Student: The target is a PIN domain-containing protein from Moraxellaceae.

Target sequence: MYLLDTHIVIWLAQEPQKLNERLKALLLNKSIKVYFSTVNLWEVAIKKALGKADFDIDVKLLYQHLIENWYVQLPVLSRHCLLVQNLPLYHKDPFDKLIIAQTMSENFTLITKDTIIPQYPNLKLF

Starting nanobody, numbered sequentially along the chain: QVQLQESGGGTVQPGGSLKLSCSAAPEIFYLSGIVGWFRQAPGQEREFVAGISRSGARTYYADSVKGRFTISRDNAMNAVYLQMNSVKAEDTAVYYCAAALFSIRPSRAEHYDYWGQGTQVTVSS

In silico complex, binder last:
């Protein structure tokens, strides 16, 4: 089972040409469950509110399209939040920390473009 | 290696009607978030014509075709249709079917992953 990082969610919505063929093949495979986090939506909402120059996503529309396109929502649970306190201090971004904790807690594989994330031991990466 | 196949093109008189079809392997239509029609006249860039969501609940139209063209889908046939009514000379173009895994912006051609070969529509007296 796979979990999308927020940058991948943004690419899917705004810049799908940046998705490589290996990732596109995974996303087209209907036997594979791909999750998005409520943290993804929250992060997108914050980035939009901050007025990032290249960022023009309606978060309600994004949520509706994710559900319509068979992506499964992963809510934030207390076990996810509690696991954050045990993570190494590599990341400063609270959104990334929580997504990593969710991935580990659920034993998912994280889909990300971030090259710093591979430093976490026991984190499965796509 | 996965291809969309357009059909139904041809010559039609102004004010007439024509129905285009787009078919593909079931997994393309079943898993694609949107299927769209684009057209390209000689010397012009491809322009968006119409799009339809996987469920069929959302349809999108370019302003130039609203009220004249209707997009629909038939999941049993794995097909998407473009019904062209009240056609005009400016509708003359090669029409392309395209599918995207996911797109919030159905009018953006660069967001579409799969494209057909095109079918010619010619509007002439």
């Amino acid at each position: 089972m796979y979990l999308l990082d927020t940058h991948i969610v943004i690419w899917l919505a705004q810049e799908p040409q940046k998705l490589n063929e290996r990732l596109k093949a995974l996303l087209l495979n209907k036997s594979i469950k791909v999750y998005f986090s409520t943290v993804n939506l929250w992060e997108v909402a914050i980035k939009k509110a901050l007025g990032k120059a290249d960022f023009d996503i309606d978060v309600k529309l994004l949520y509706q399209h994710l559900i319509e396109n068979w992506y499964v929502q992963l809510p934030v649970l207390s076990r996810h939040c509690l696991l954050v306190q045990n993570l190494p201090l590599y990341h400063k971004d609270p959104f990334d920390k929580l997504i990593i904790a969710q991935t580990m807690s659920e034993n998912f594989t994280l889909i990300t473009k971030d090259t710093i994330i591979p430093q976490y031991p026991n984190l499965k990466l796509f | 290696q996965v291809q969309l196949q357009e059909s139904g093109g041809g010559t039609v008189q102004p004010g007439g009607s024509l129905k285009l079809s787009c078919s593909a392997a079931p997994e393309i239509f079943y898993l694609s978030g949107i299927v769209g029609w684009f057209r390209q006249a000689p010397g012009q860039e491809r322009e968006f014509v119409a799009g339809i969501s996987r469920s069929g609940a959302r349809t999108y139209y370019a302003d130039s075709v609203k009220g004249r063209f209707t997009i629909s889908r038939d999941n049993a046939m794995n097909a998407v249709y473009l019904q062209m009514n009240s056609v005009k000379a400016e509708d003359t173009a090669v029409y392309y079917c395209a599918a995207a895994l996911f797109s919030i912006r159905p009018s953006r051609a660069e967001h579409y992953d799969y494209w057909g070969q095109g079918t010619q529509v010619t509007v002439s007296s």

Tutor: Every structure and binding outcome here comes from computational prediction, not from measurement.

Student: What does F to Y at position 102, in CDR3, do?

Tutor: It is predicted to be harmful. Neither the starting design nor this mutant has a reliable placement on the target, so contacts cannot explain the cost of the added hydroxyl.

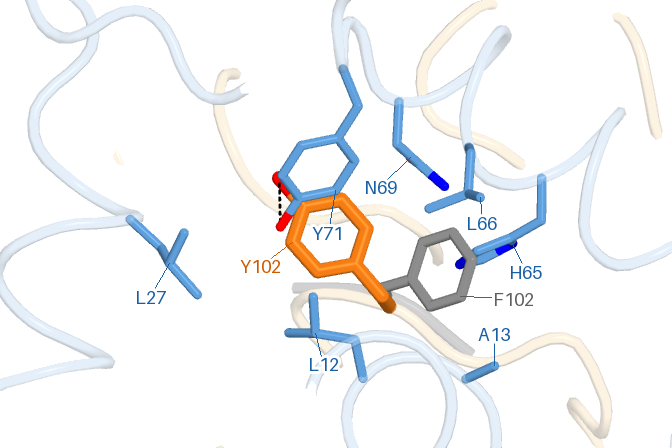
F to Y at position 102 near target L12, L27 and Y71, with the old side chain gray, the new one orange and target residues blue. The close-ups each come from a single predicted structure, whose polar contacts are dashed; the discussion ignores those that don't recur across predictions.

Student: And Y to F at position 30, in CDR1?

Tutor: That is predicted to be harmless, ranking about level with the start. Removing the hydroxyl leaves the binding pose unresolved.

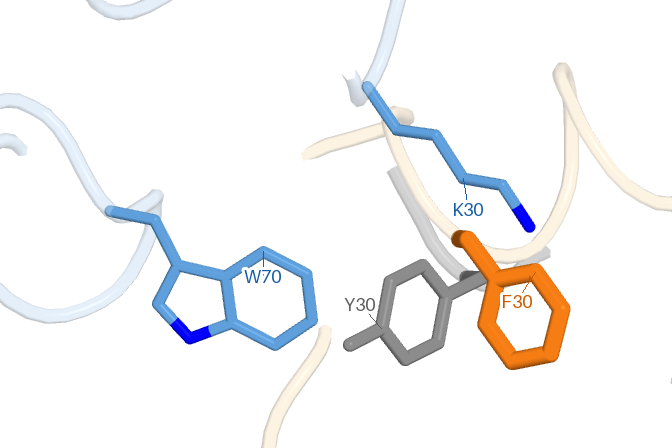
Y to F at position 30, with target K30 and W70.

Student: What about R to P at position 54, in CDR2?

Tutor: Again, the prediction is harmless. Proline removes a charge and restricts the backbone, but no dependable pose emerges.

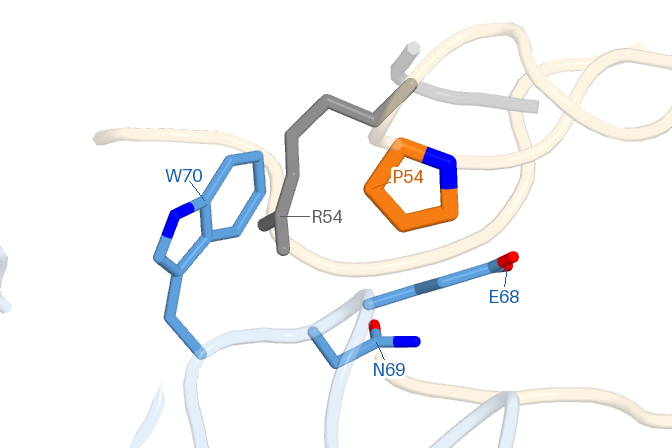
R to P at position 54, with target E68, N69 and W70.

Student: H to Y at position 111, in CDR3?

Tutor: The larger ring is predicted to be harmful. With the placement still uncertain, I cannot say why.

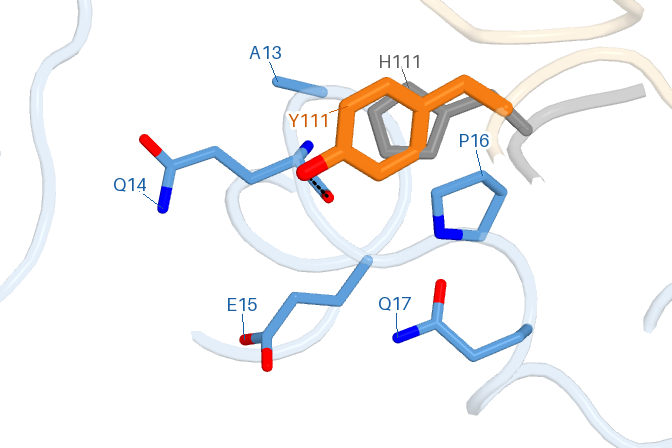
H to Y at position 111, with target Q14, P16 and Q17.

Student: Suppose G to R at position 33, in CDR1, comes with L to S at position 101 and E to Y at position 110, both in CDR3.

Tutor: Together they are predicted to be harmful. There are no trustworthy contacts, and no single change can take the blame.

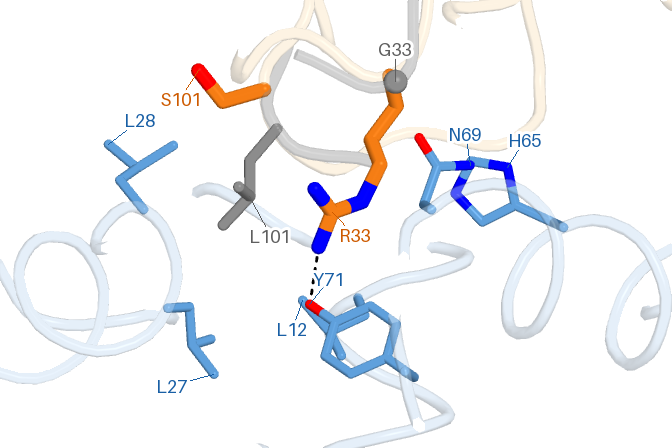
G to R at position 33 and L to S at position 101, with target L12, L28 and Y71.

Student: And L to D at position 101 alone?

Tutor: It is predicted to be harmful. Both mutants that put a polar residue here lose ground, which may reflect a preference for a hydrophobic one, though neither has a clear pose.

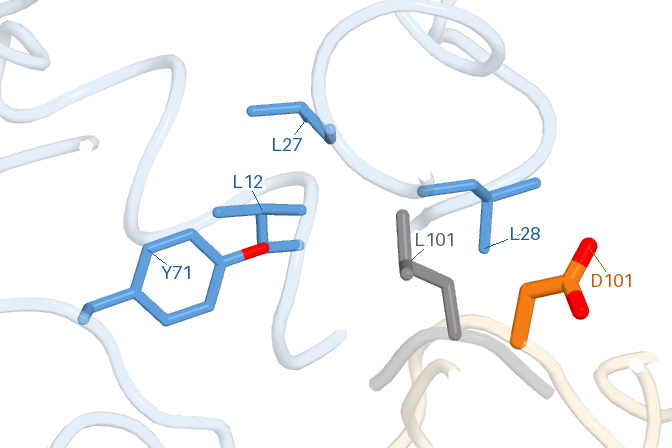
L to D at position 101, with target L12, L27 and L28.

Student: What about I to Y at position 104, in CDR3?

Tutor: This is predicted to be very helpful, and the mutant becomes the best design so far. A definite pose appears. The tyrosine rests against target A13, I57, L61, L62 and H65 and hydrogen bonds to the backbone of target D58. A broad ring with a polar tip probably suits this largely hydrophobic patch better than isoleucine.

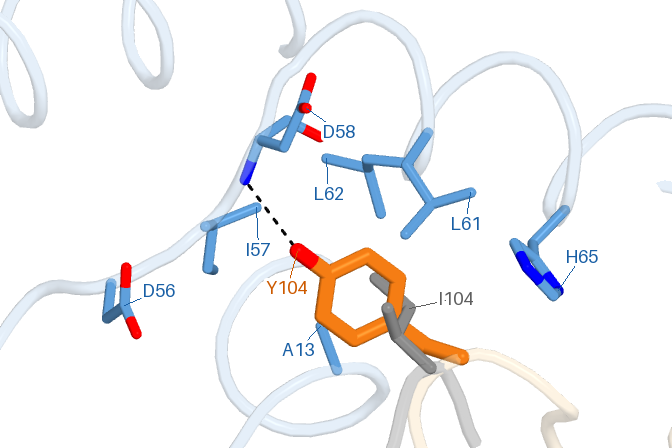
I to Y at position 104, with target A13, D58, L61, L62 and H65.

Student: Keeping Y104, what does S to A at position 32, in CDR1, do?

Tutor: It is predicted to be harmful. Serine only grazes target L28, and alanine has no consistent contact. Elsewhere some contacts form, while binder L31 leaves target N29 and binder L101 leaves target K24, so the cost may be indirect.

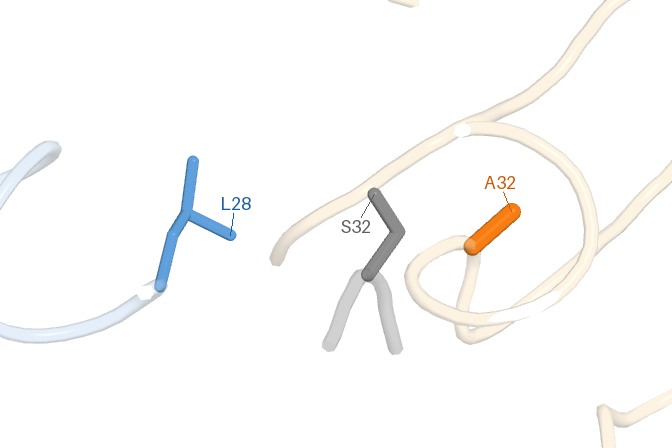
S to A at position 32, with target L28.

Student: How about R to K at position 54, L to N at position 101 and Y to K at position 104 together?

Tutor: The combination is predicted to be very harmful, and the pose is lost. Before, binder R54 contacts target N69 and W70, binder L101 lies against target K24 and L28, and binder Y104 occupies its patch. Losing the ring is a plausible cause, but this mutant cannot separate the changes.

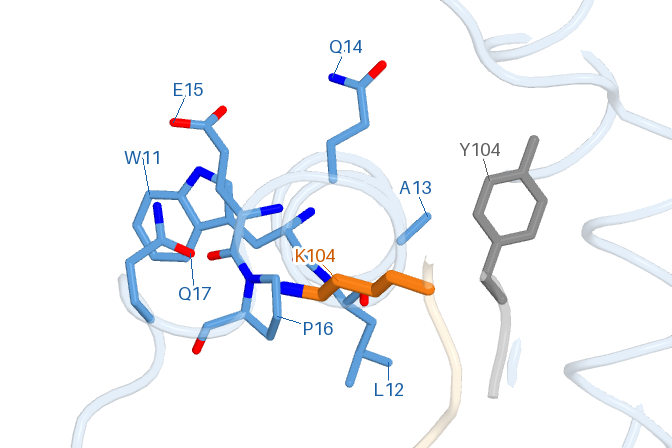
Y to K at position 104, laid onto the earlier design's pose, with target A13, Q14 and P16.

Student: R to Q at position 58, in CDR2?

Tutor: The prediction is harmful. Arginine hydrogen bonds to target Q64 and forms a salt bridge with target E68. Glutamine keeps the Q64 bond and touches target L61 in a shifted pose, but that apparently fails to make up for the lost charge pair.

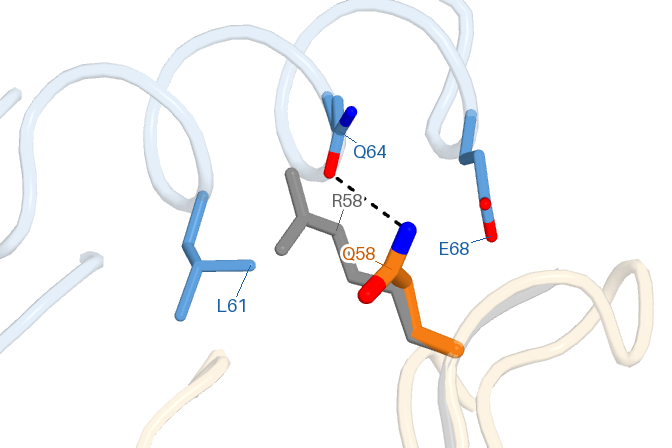
R to Q at position 58, with the old binder laid onto the new pose, beside target L61, Q64 and E68.

Student: And R to F at position 58?

Tutor: That is predicted to be harmless, so the best design so far stands. The pose shifts, with the ring against target L61 and Q64 and binder S53 bonding to target E68. These gains may roughly offset arginine's lost polar contacts.

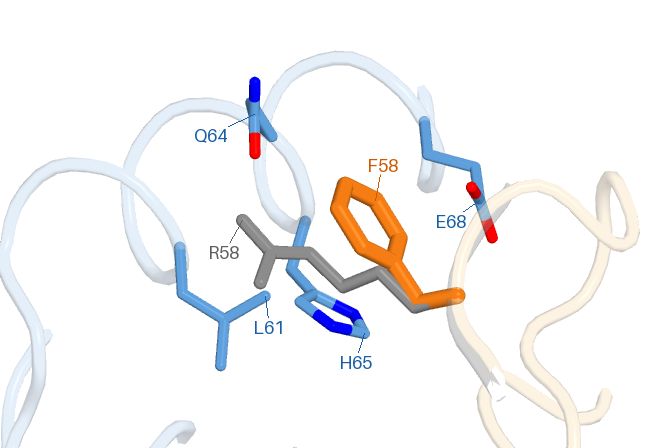
R to F at position 58, with the old binder laid onto the new pose, beside target L61, Q64, H65 and E68.

Student: What about Y to D at position 104?

Tutor: It is predicted to be very harmful, leaving no reliable pose. A short, charged side chain probably cannot cover target I57, L61 and L62 as tyrosine does, and burying its charge would be costly.

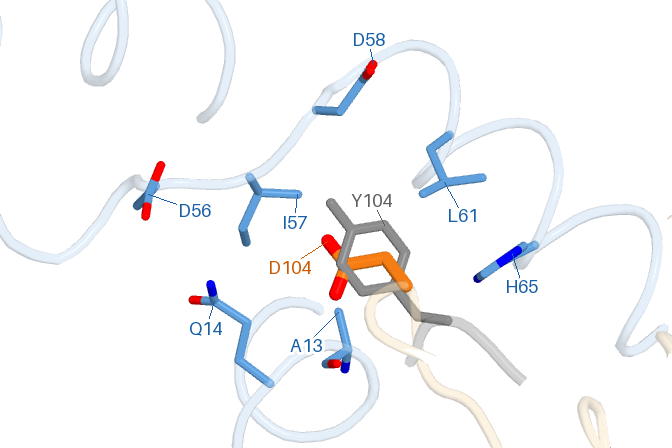
Y to D at position 104, with target I57, D58, L61 and H65.

Student: R to I at position 58?

Tutor: This change is predicted to be very helpful, and it joins Y104 in the best design so far. Isoleucine trades arginine's bonds with target Q64 and E68 for close contact with target L61 and H65. As the pose shifts, binder I34 also meets H65, binder S53 bonds to E68, and binder Y30 meets target W70. Glutamine and phenylalanine touch L61 too but miss H65, so I infer that a compact, branched hydrophobic shape fits better.

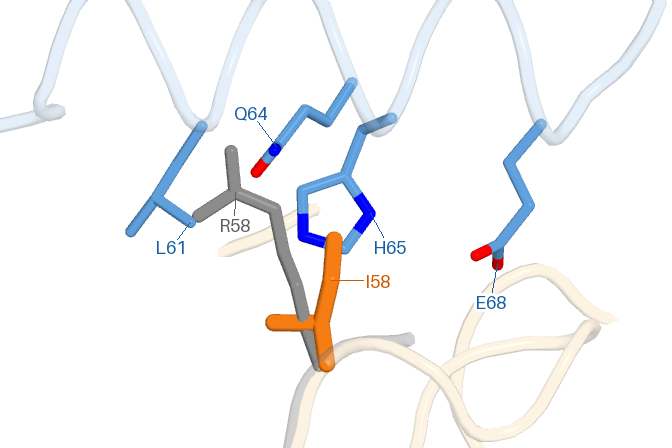
R to I at position 58, with the old binder laid onto the new pose, beside target L61, Q64, H65 and E68.

Student: From there, S to N at position 53, in CDR2?

Tutor: It is predicted to be very harmful. Asparagine still hydrogen bonds to target E68 and also presses against it. However, binder I58 loses target H65, binder S103 loses target P16, and binder Y104 swaps its backbone bond with target A13 for a bond to target D58. The extra bulk may nudge the binder out of position.

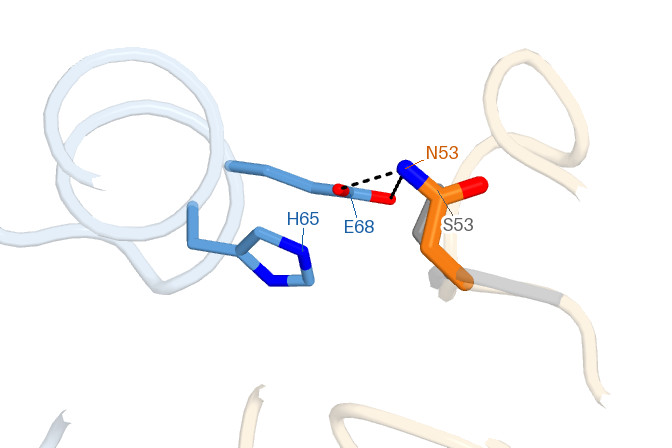
S to N at position 53, with target H65 and E68.

Student: What if I to Y at position 34, in CDR1, R to N at position 54, and S to N at position 103, in CDR3, come together?

Tutor: They are predicted to be very harmful, with no dependable pose left. Beforehand, binder I34 touches target H65, binder R54 engages target E68, N69 and W70, and binder S103 contacts target L12 and P16. Any of the changes could be responsible.

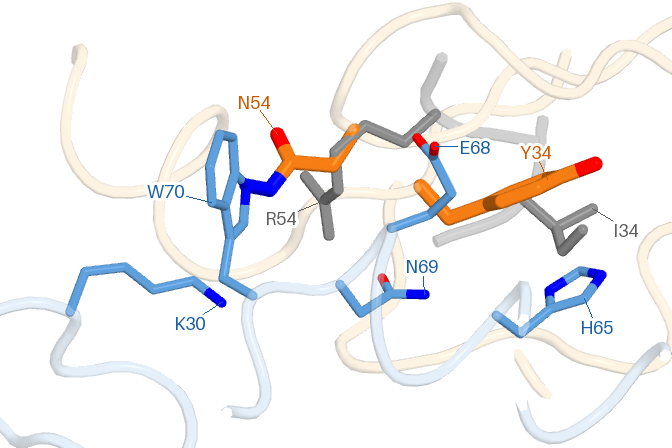
R to N at position 54 and I to Y at position 34, with target H65, E68, N69 and W70.

Student: And L to F at position 31, in CDR1, with G to F at position 33 and S to G at position 103?

Tutor: This set is predicted to be helpful, and it is carried into the best design so far. Binder F31 adds target N29 to leucine's contacts with L28 and K30. Where glycine only brushes target N69, binder F33 lies against target L12, H65, N69 and Y71. Binder G103 gives up target P16 but keeps the backbone bond to L12, and binder Y104 gains a bond to target Q14. The rings plausibly cover more surface, though the credit belongs to the set.

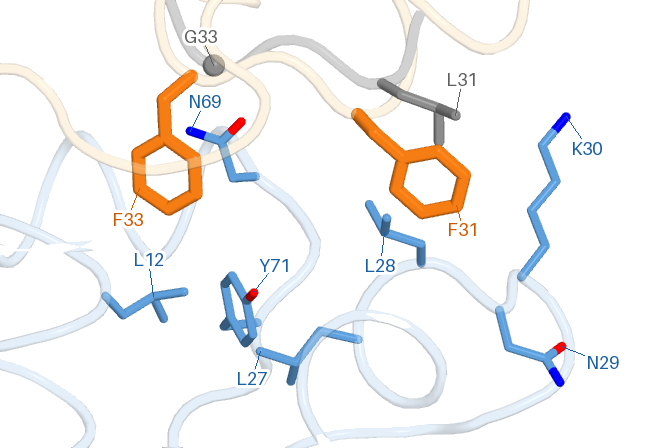
L to F at position 31 and G to F at position 33, with target L12, L28, N29, K30, N69 and Y71.

Student: Then F to H at position 33?

Tutor: That is predicted to be harmful. Histidine keeps target L12 and N69 but loses H65 and Y71, and binder Y30's backbone bond to target W70 disappears. This suggests the site prefers a larger, less polar ring.

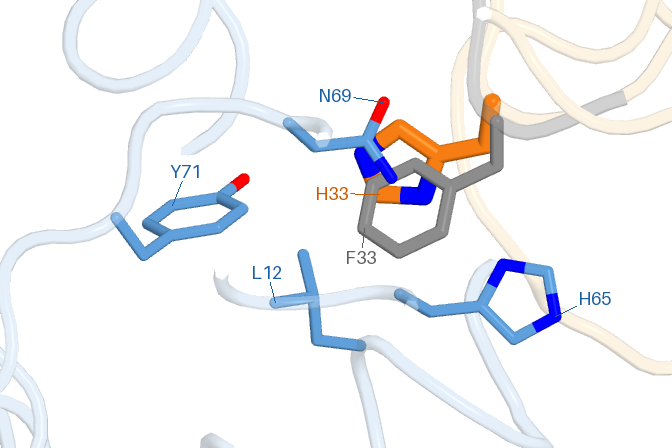
F to H at position 33, with target L12, H65, N69 and Y71.

Student: What about Y to R at position 104?

Tutor: It is predicted to be very harmful, and the pose dissolves. Tyrosine lies against target A13, L61, L62 and H65 and bonds to A13 and Q14. Arginine fails here as aspartate does, so the patch probably wants an uncharged ring.

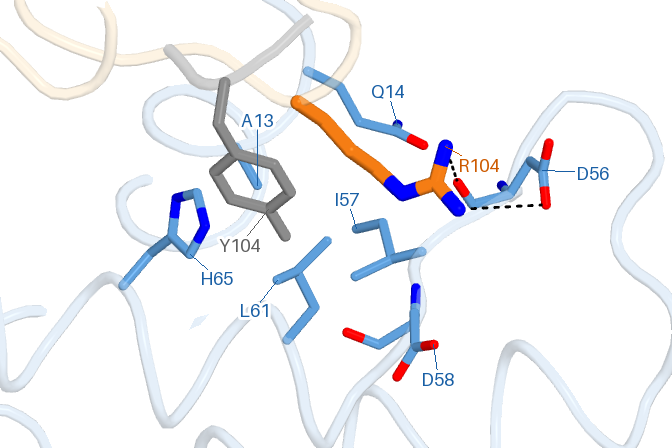
Y to R at position 104, with target A13, Q14, L61 and H65.

Student: Which design is best overall?

Tutor: The one with F31, F33, I58, G103 and Y104. It is predicted to bind far better than the start, with a confidently modelled interface.

Final sequence: QVQLQESGGGTVQPGGSLKLSCSAAPEIFYFSFIVGWFRQAPGQEREFVAGISRSGAITYYADSVKGRFTISRDNAMNAVYLQMNSVKAEDTAVYYCAAALFGYRPSRAEHYDYWGQGTQVTVSS

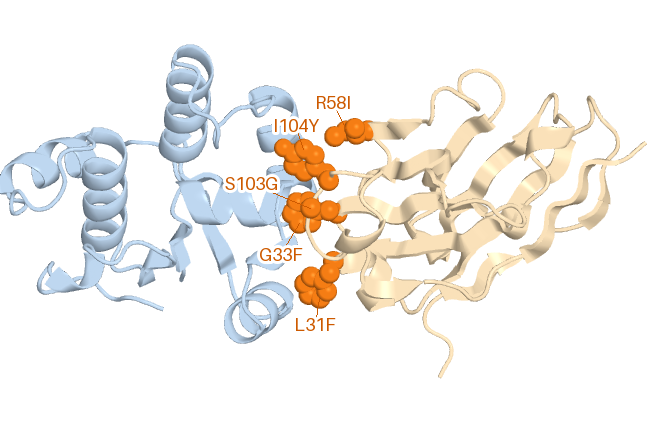
The final complex, with the target pale blue, the binder pale orange and side chains that differ from the start as orange spheres.

Student: So what does this target want from a binder?

Tutor: The predictions favor hydrophobic coverage edged with hydrogen bonds. In CDR3, they favor tyrosine at 104 against target A13, L61, L62 and H65, with the backbones of 103 and 104 bonding to target L12 and A13. Binder L101 and F102 cover the surface around target L28, and binder H111 meets target P16 and Q17.

In CDR1, they favor phenylalanine at 33 against target L12, H65, N69 and Y71, alongside rings at 30 and 31 near target W70 and L28, although F31 is never tested alone. In CDR2, they favor isoleucine at 58 against target L61 and H65, and a small serine at 53, which engages target E68 together with binder R54 and S55.

They disfavor charge at 104, histidine at 33, asparagine at 53, glutamine at 58 and alanine at 32. Less firmly, since those mutants lack a clear pose, they also argue against polar residues at 101 and tyrosine at 102 or 111.